Side-chain replacements in a minibinder against a Sphingomonas transcriptional repressor

The target is a transcriptional repressor from Sphingomonas, or possibly one domain of it: MAGIAMAEGKRNSGFLHDRVLRLLKAQHPHPLTGLQLAELLQAEGDVVPVSQVYRALRRLIDEGAIRKILVAGGYAPVWRESVVLLWCRVCGEVREVPCPEVFQRLEAIAGGLKAPHCLIEVPGVCAACAEVP

The starting design is a 78-residue minibinder: SRKERREVRAEAKETLKTFRAIWKNRGFSKKERKELMRLLAEALKKAKTVRAVLRLKSRVLNARTPEAIEEVALAYIQ

Modelled complex:
Amino acid sequence: MAGIAMAEGKRNSGFLHDRVLRLLKAQHPHPLTGLQLAELLQAEGDVVPVSQVYRALRRLIDEGAIRKILVAGGYAPVWRESVVLLWCRVCGEVREVPCPEVFQRLEAIAGGLKAPHCLIEVPGVCAACAEVP
Amino acid sequence: SRKERREVRAEAKETLKTFRAIWKNRGFSKKERKELMRLLAEALKKAKTVRAVLRLKSRVLNARTPEAIEEVALAYIQ
Repeated sequence: MAGIAMAEGKRNSGFLHDRVLRLLKAQHPHPLTGLQLAELLQAEGDVVPVSQVYRALRRLIDEGAIRKILVAGGYAPVWRESVVLLWCRVCGEVREVPCPEVFQRLEAIAGGLKAPHCLIEVPGVCAACAEVP
Repeated sequence: SRKERREVRAEAKETLKTFRAIWKNRGFSKKERKELMRLLAEALKKAKTVRAVLRLKSRVLNARTPEAIEEVALAYIQ
């Protein structure tokens, strides 16, 4: 039983990383919280401790595959670098808007610090939600 | 297009499967789950794009109680 448990634990850790990323990509452009990810994984038949979900999220952040969306309290895939993140407070959608000139200026001001990790969030109301009577 | 309609139906089917499991795991009663599944299916018929399905899924994910879920679904059915 110990060998089966250890193999299962390693497989869960590796597969969890890939599955978390898949779920985030599948729900794009809506961020998911760690708790929502755990619930979605359980719905797929996996009993996954929430702590393991957050470990997978931390690993994905360290790899640059995802980012935390602070205004939403959730996580989203990284599609492009040097973006402003527009967030609709009505529908919760996040959209990446490339702004390389802004990030180039910030990098110049910072004297060569890596600007790719600079995150700019702009909360508002998207056009679709603004048109609702 | 026919390809887009097939994609929308596939996403809707997967969404129904997902919430059937989630609501069971949350401990909702069998009666509650049956009614919520019917309402979600009707709301999903109103979603004509994959993006619309995902938006509805997000709103239902954020709704924690049967009453809140019902309110989300009814807003789409109207």

All structures and binding effects described here are computed rather than measured.

The first round makes the binder replacement L54→K, and the likely effect is weaker binding. On helix 3, leucine rests against target Q27 and forms a backbone hydrogen bond with it. Lysine keeps that bond and adds one to the backbone of target A26, but loses the packing, as do binder I22 and L61 elsewhere. New polar contacts apparently do not make up for this.

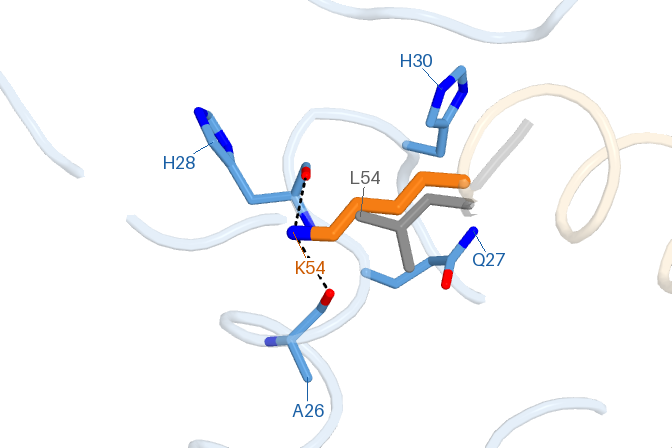
L54→K beside target A26 and Q27, with the old side chain gray, the new one orange and target residues blue. Only one of the repeated predictions is pictured each time, with dashes for its possible hydrogen bonds; the text goes by what most predictions agree on, which may be fewer bonds.

Assuming the starting design acquires R26→Y and R51→I, the complex is predicted to be far less stable. The arginines, on helices 1 and 3, form salt bridges with target E39 and E93, respectively. The variant cannot be placed reliably on the target, plausibly because both charge pairs are gone.

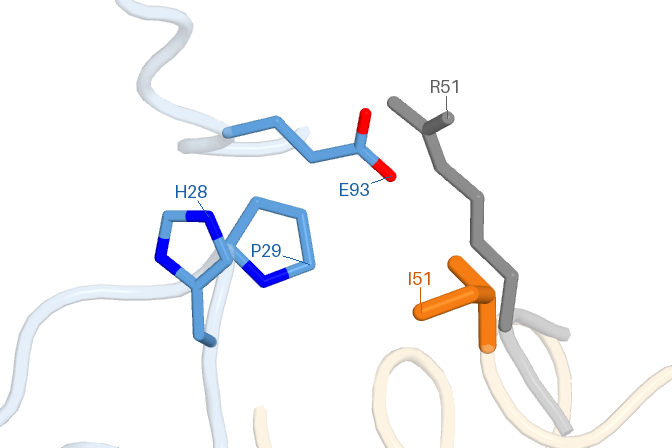
R51→I near target P29 and E93, overlaid on the earlier design's pose.

With L54→T in place, predicted binding falls. Threonine preserves both the backbone hydrogen bond and the packing with target Q27, so the contacts do not explain the loss. Its short, branched side chain may be less suited to a helix.

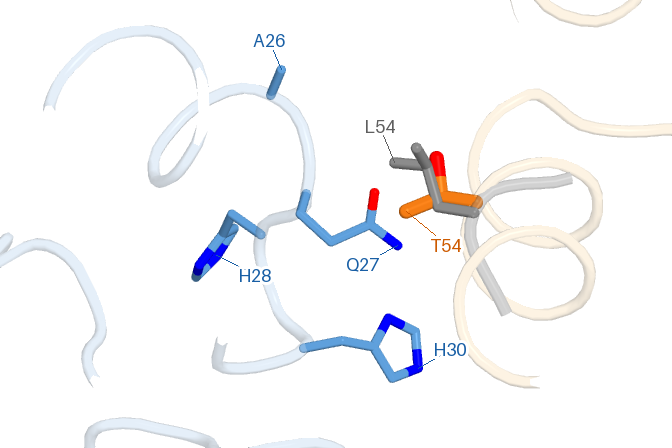
L54→T beside target A26, Q27 and H30.

With L54→M and L61→N, the modelled association seems to deteriorate sharply, and no dependable arrangement of the complex emerges. These helix 3 leucines lie against target Q27 and L40, respectively. Polar asparagine would be a poor partner for L40, although its effect cannot be separated from that of methionine.

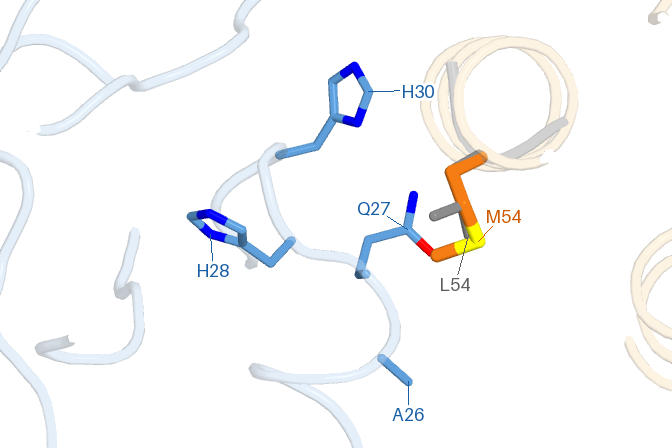
L54→M near target Q27 and H30, superimposed on the earlier pose.

If A21→K and M37→E are made, the binder is expected to bind better. On helix 1, alanine simply touches target A43, whereas the longer lysine also hydrogen-bonds to its backbone. Binder position 37, on helix 2, has no lasting target contact before or after. The added bond is a plausible cause, but neither replacement is tested alone. Both are carried forward in the current lead.

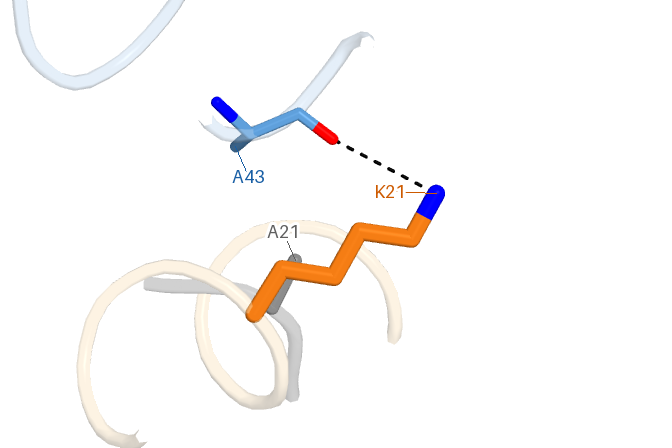
A21→K beside target A43.

What K57→V and L61→M do to predicted binding is weaken it greatly. In the current lead, these helix 3 residues meet target Q27 and L40, but the variant has no trustworthy placement. Valine may be too short to stand in for lysine, and flexible methionine may fit less snugly than leucine.

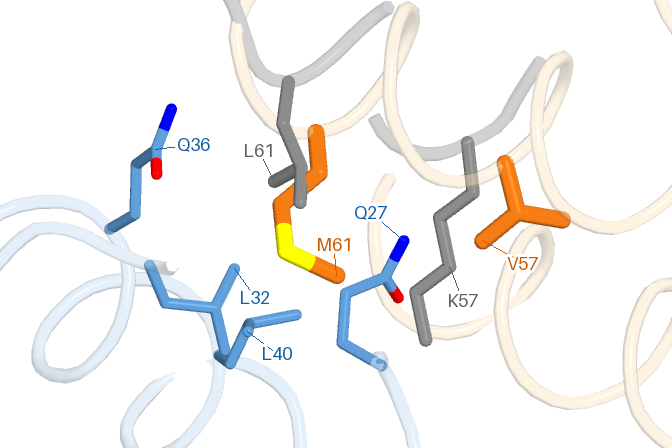
K57→V and L61→M near target Q27 and L40, overlaid on the earlier pose.

The likely effect of L61→K is that binding gets much weaker. The model no longer settles on a convincing complex, and here a single replacement is responsible. Leucine makes a hydrophobic contact with target L40, and burying a charged group there would probably be costly.

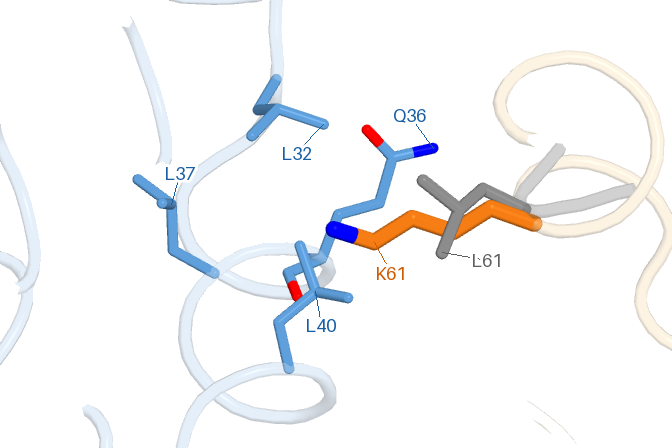
L61→K among target L32, Q36, L37 and L40, laid onto the earlier pose.

Assuming the binder acquires N25→Y, the modelled complex is about as stable as before. Asparagine and tyrosine both lean on target Q42 from helix 1, and the ring finds no additional partner. The current lead keeps asparagine.

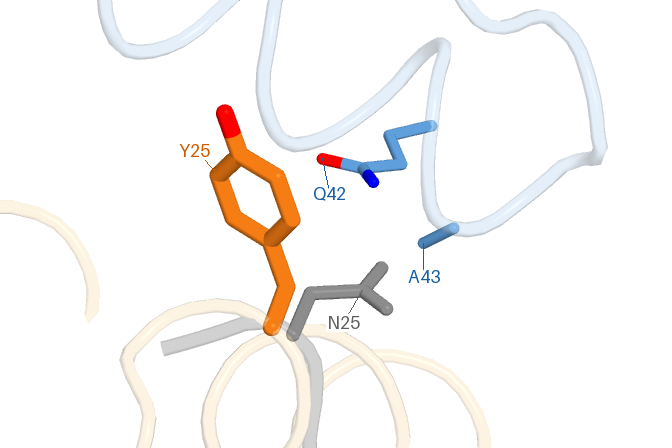
N25→Y beside target Q42 and A43.

With K21→R in place, computed binding stays roughly level. Arginine reproduces lysine's packing against target A43 and the hydrogen bond to its backbone, suggesting that either long, positive donor serves. Lysine is retained.

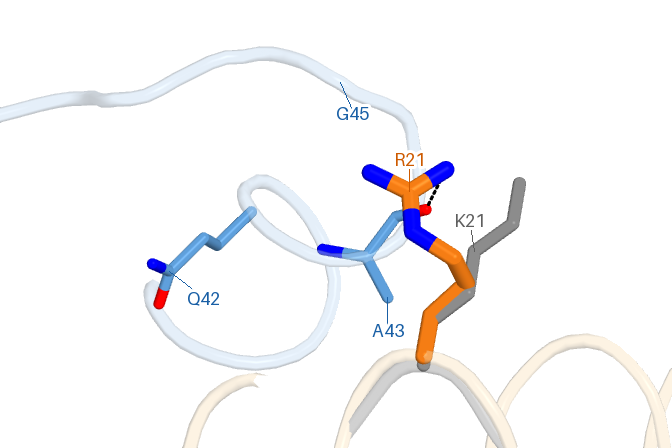
K21→R near target Q42, A43 and G45.

With R55→M and L61→F, both on helix 3, the predicted association deteriorates severely. Methionine keeps arginine's contact with target C91 but loses target H30 and the salt bridge to E93. Phenylalanine spreads beyond target L40 to L32, Q36 and E39. Meanwhile, target Q27 gains a hydrogen bond from binder K57 and loses the one with binder L54. The missing charge, the bulky ring or both could outweigh the broader contact.

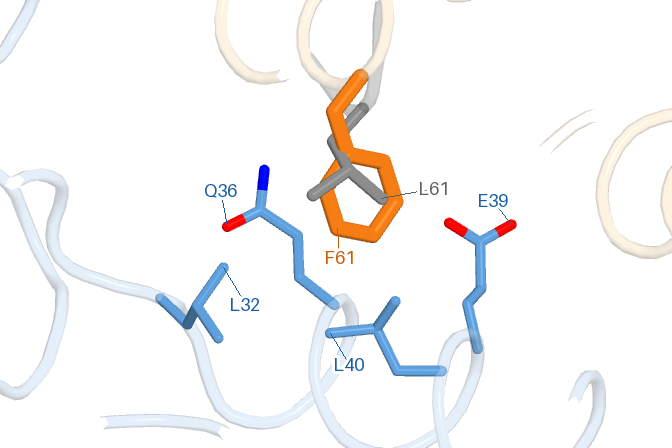
L61→F among target L32, Q36, E39 and L40.

If S58→P is made, the binder is expected to bind far worse. Proline touches target H30 as serine does, but it lacks the amide hydrogen that a helix needs. Distortion of helix 3 would fit the changes around it: although binder L61 reaches target Q36, binder L54 loses its hydrogen bond, and binder R55 and K57 no longer rest against target C91 and Q27.

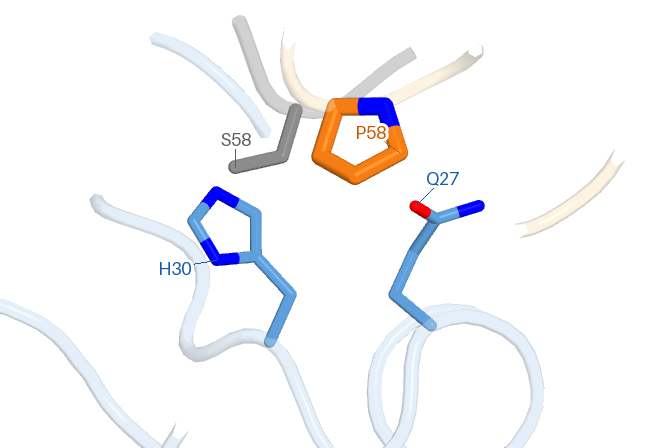
S58→P beside target Q27 and H30.

What K21→E and L54→F do to modelled binding is weaken it markedly. Glutamate stays against target A43 but cannot donate lysine's hydrogen bond to the backbone. Binder L54, which in the current lead holds only its backbone bond to target Q27, gives way to a ring that also covers target A26 and Q27. The charge reversal may cost more than this packing returns, or the ring may itself fit poorly.

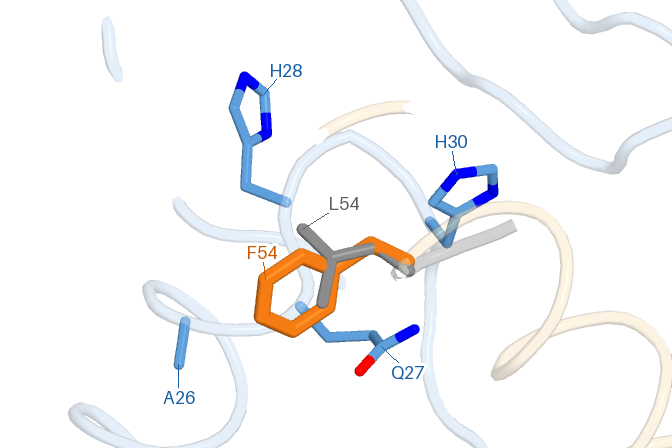
L54→F beside target A26, Q27 and H30.

The likely effect of S58→F is that binding gets stronger. Serine meets only target H30, while phenylalanine spans H30 and L32. Binder L61 also gains contact with target Q36, though binder R55 and K57 lose their packing against target C91 and Q27. The ring probably covers nonpolar surface that serine leaves exposed. This variant becomes the current lead.

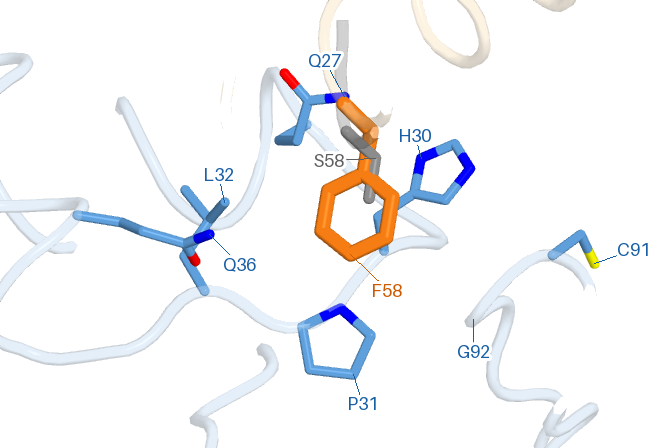
S58→F near target H30, P31, L32 and C91.

Assuming the binder acquires R51→V and R55→L, the complex is predicted to be much less stable, with no well-defined binding geometry. In the current lead, R55 only grazes target H30, whereas R51 pairs with target E93. Losing that salt bridge is the likelier cause, although this round does not isolate it.

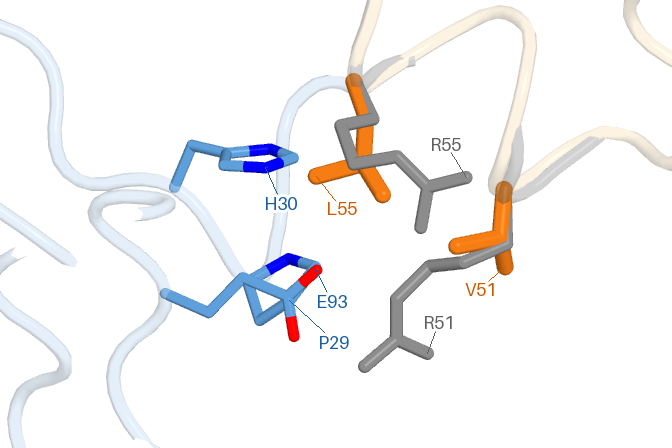
R51→V and R55→L near target P29, H30 and E93, superimposed on the earlier pose.

With K21→I and R26→Q in place, predicted binding falls. Isoleucine touches target A43 without lysine's hydrogen bond, and glutamine reduces the salt bridge with target E39 to a hydrogen bond. Binder I22 gains contact with target A43, while binder L61 loses target Q36. The diminished polar links from helix 1 may account for the decline.

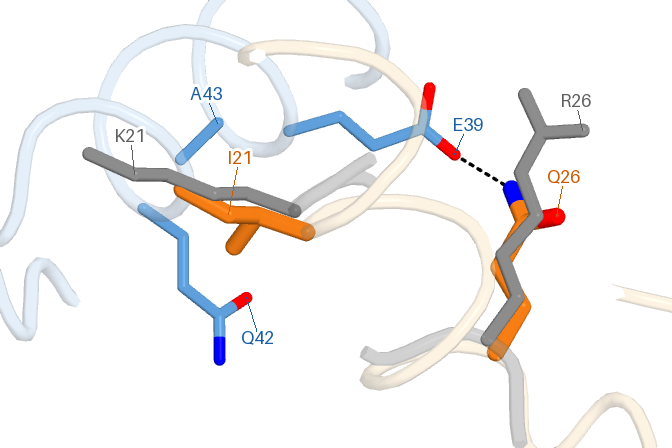
K21→I and R26→Q beside target E39, Q42 and A43.

With R26→D and R64→Y, the computed association seems to deteriorate drastically, leaving the binder's placement uncertain. Both arginines, one on helix 1 and the other in a loop, form salt bridges with target E39. The replacements remove these positive partners, and aspartate probably repels the glutamate as well.

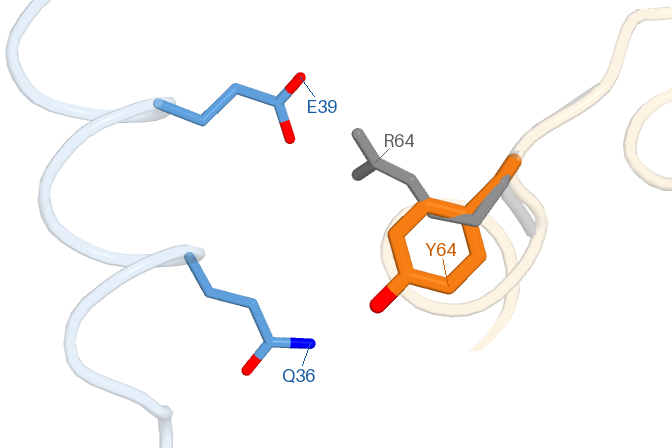
R64→Y near target Q36 and E39, overlaid on the earlier pose.

The best design overall carries A21→K, M37→E and S58→F. It is predicted to bind far better than the start, through a confidently modelled interface. Its sequence is: SRKERREVRAEAKETLKTFRKIWKNRGFSKKERKELERLLAEALKKAKTVRAVLRLKFRVLNARTPEAIEEVALAYIQ

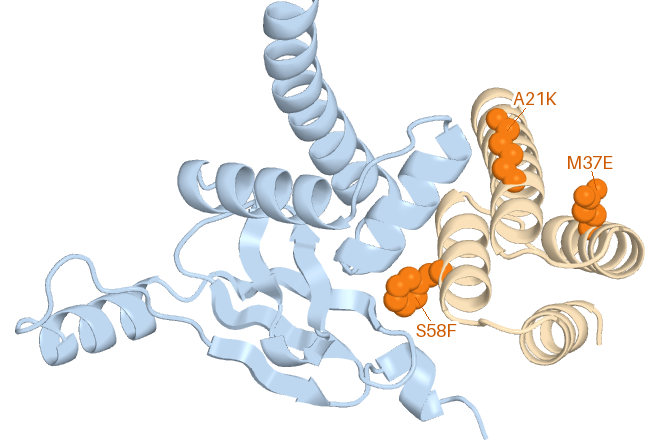
The whole final complex, with the target pale blue, the binder pale orange and side chains that differ from the start as orange spheres.

For this target, the predictions favor hydrophobic packing flanked by positive charge. On binder helix 3, they favor an aromatic ring at 58 against target H30 and L32, leucine at 61 against target Q36 and L40, and leucine at 54 beside target Q27. Binder arginines at 26 and 64 pair with target E39, and another at 51 pairs with target E93, although their value is inferred only from paired replacements. Lysine or arginine at binder position 21 supplies a hydrogen bond to the backbone of target A43. Binder I22, N25 and N62 complete the interface at target E39, Q42 and Q36, respectively, with tyrosine tolerated at 25.

The predictions disfavor removing the salt bridges, putting proline at 58 within helix 3, and placing lysine against target L40. They also argue against exchanging the binder's leucines at 54 and 61, since every variant that does so fares worse, even when it adds contacts.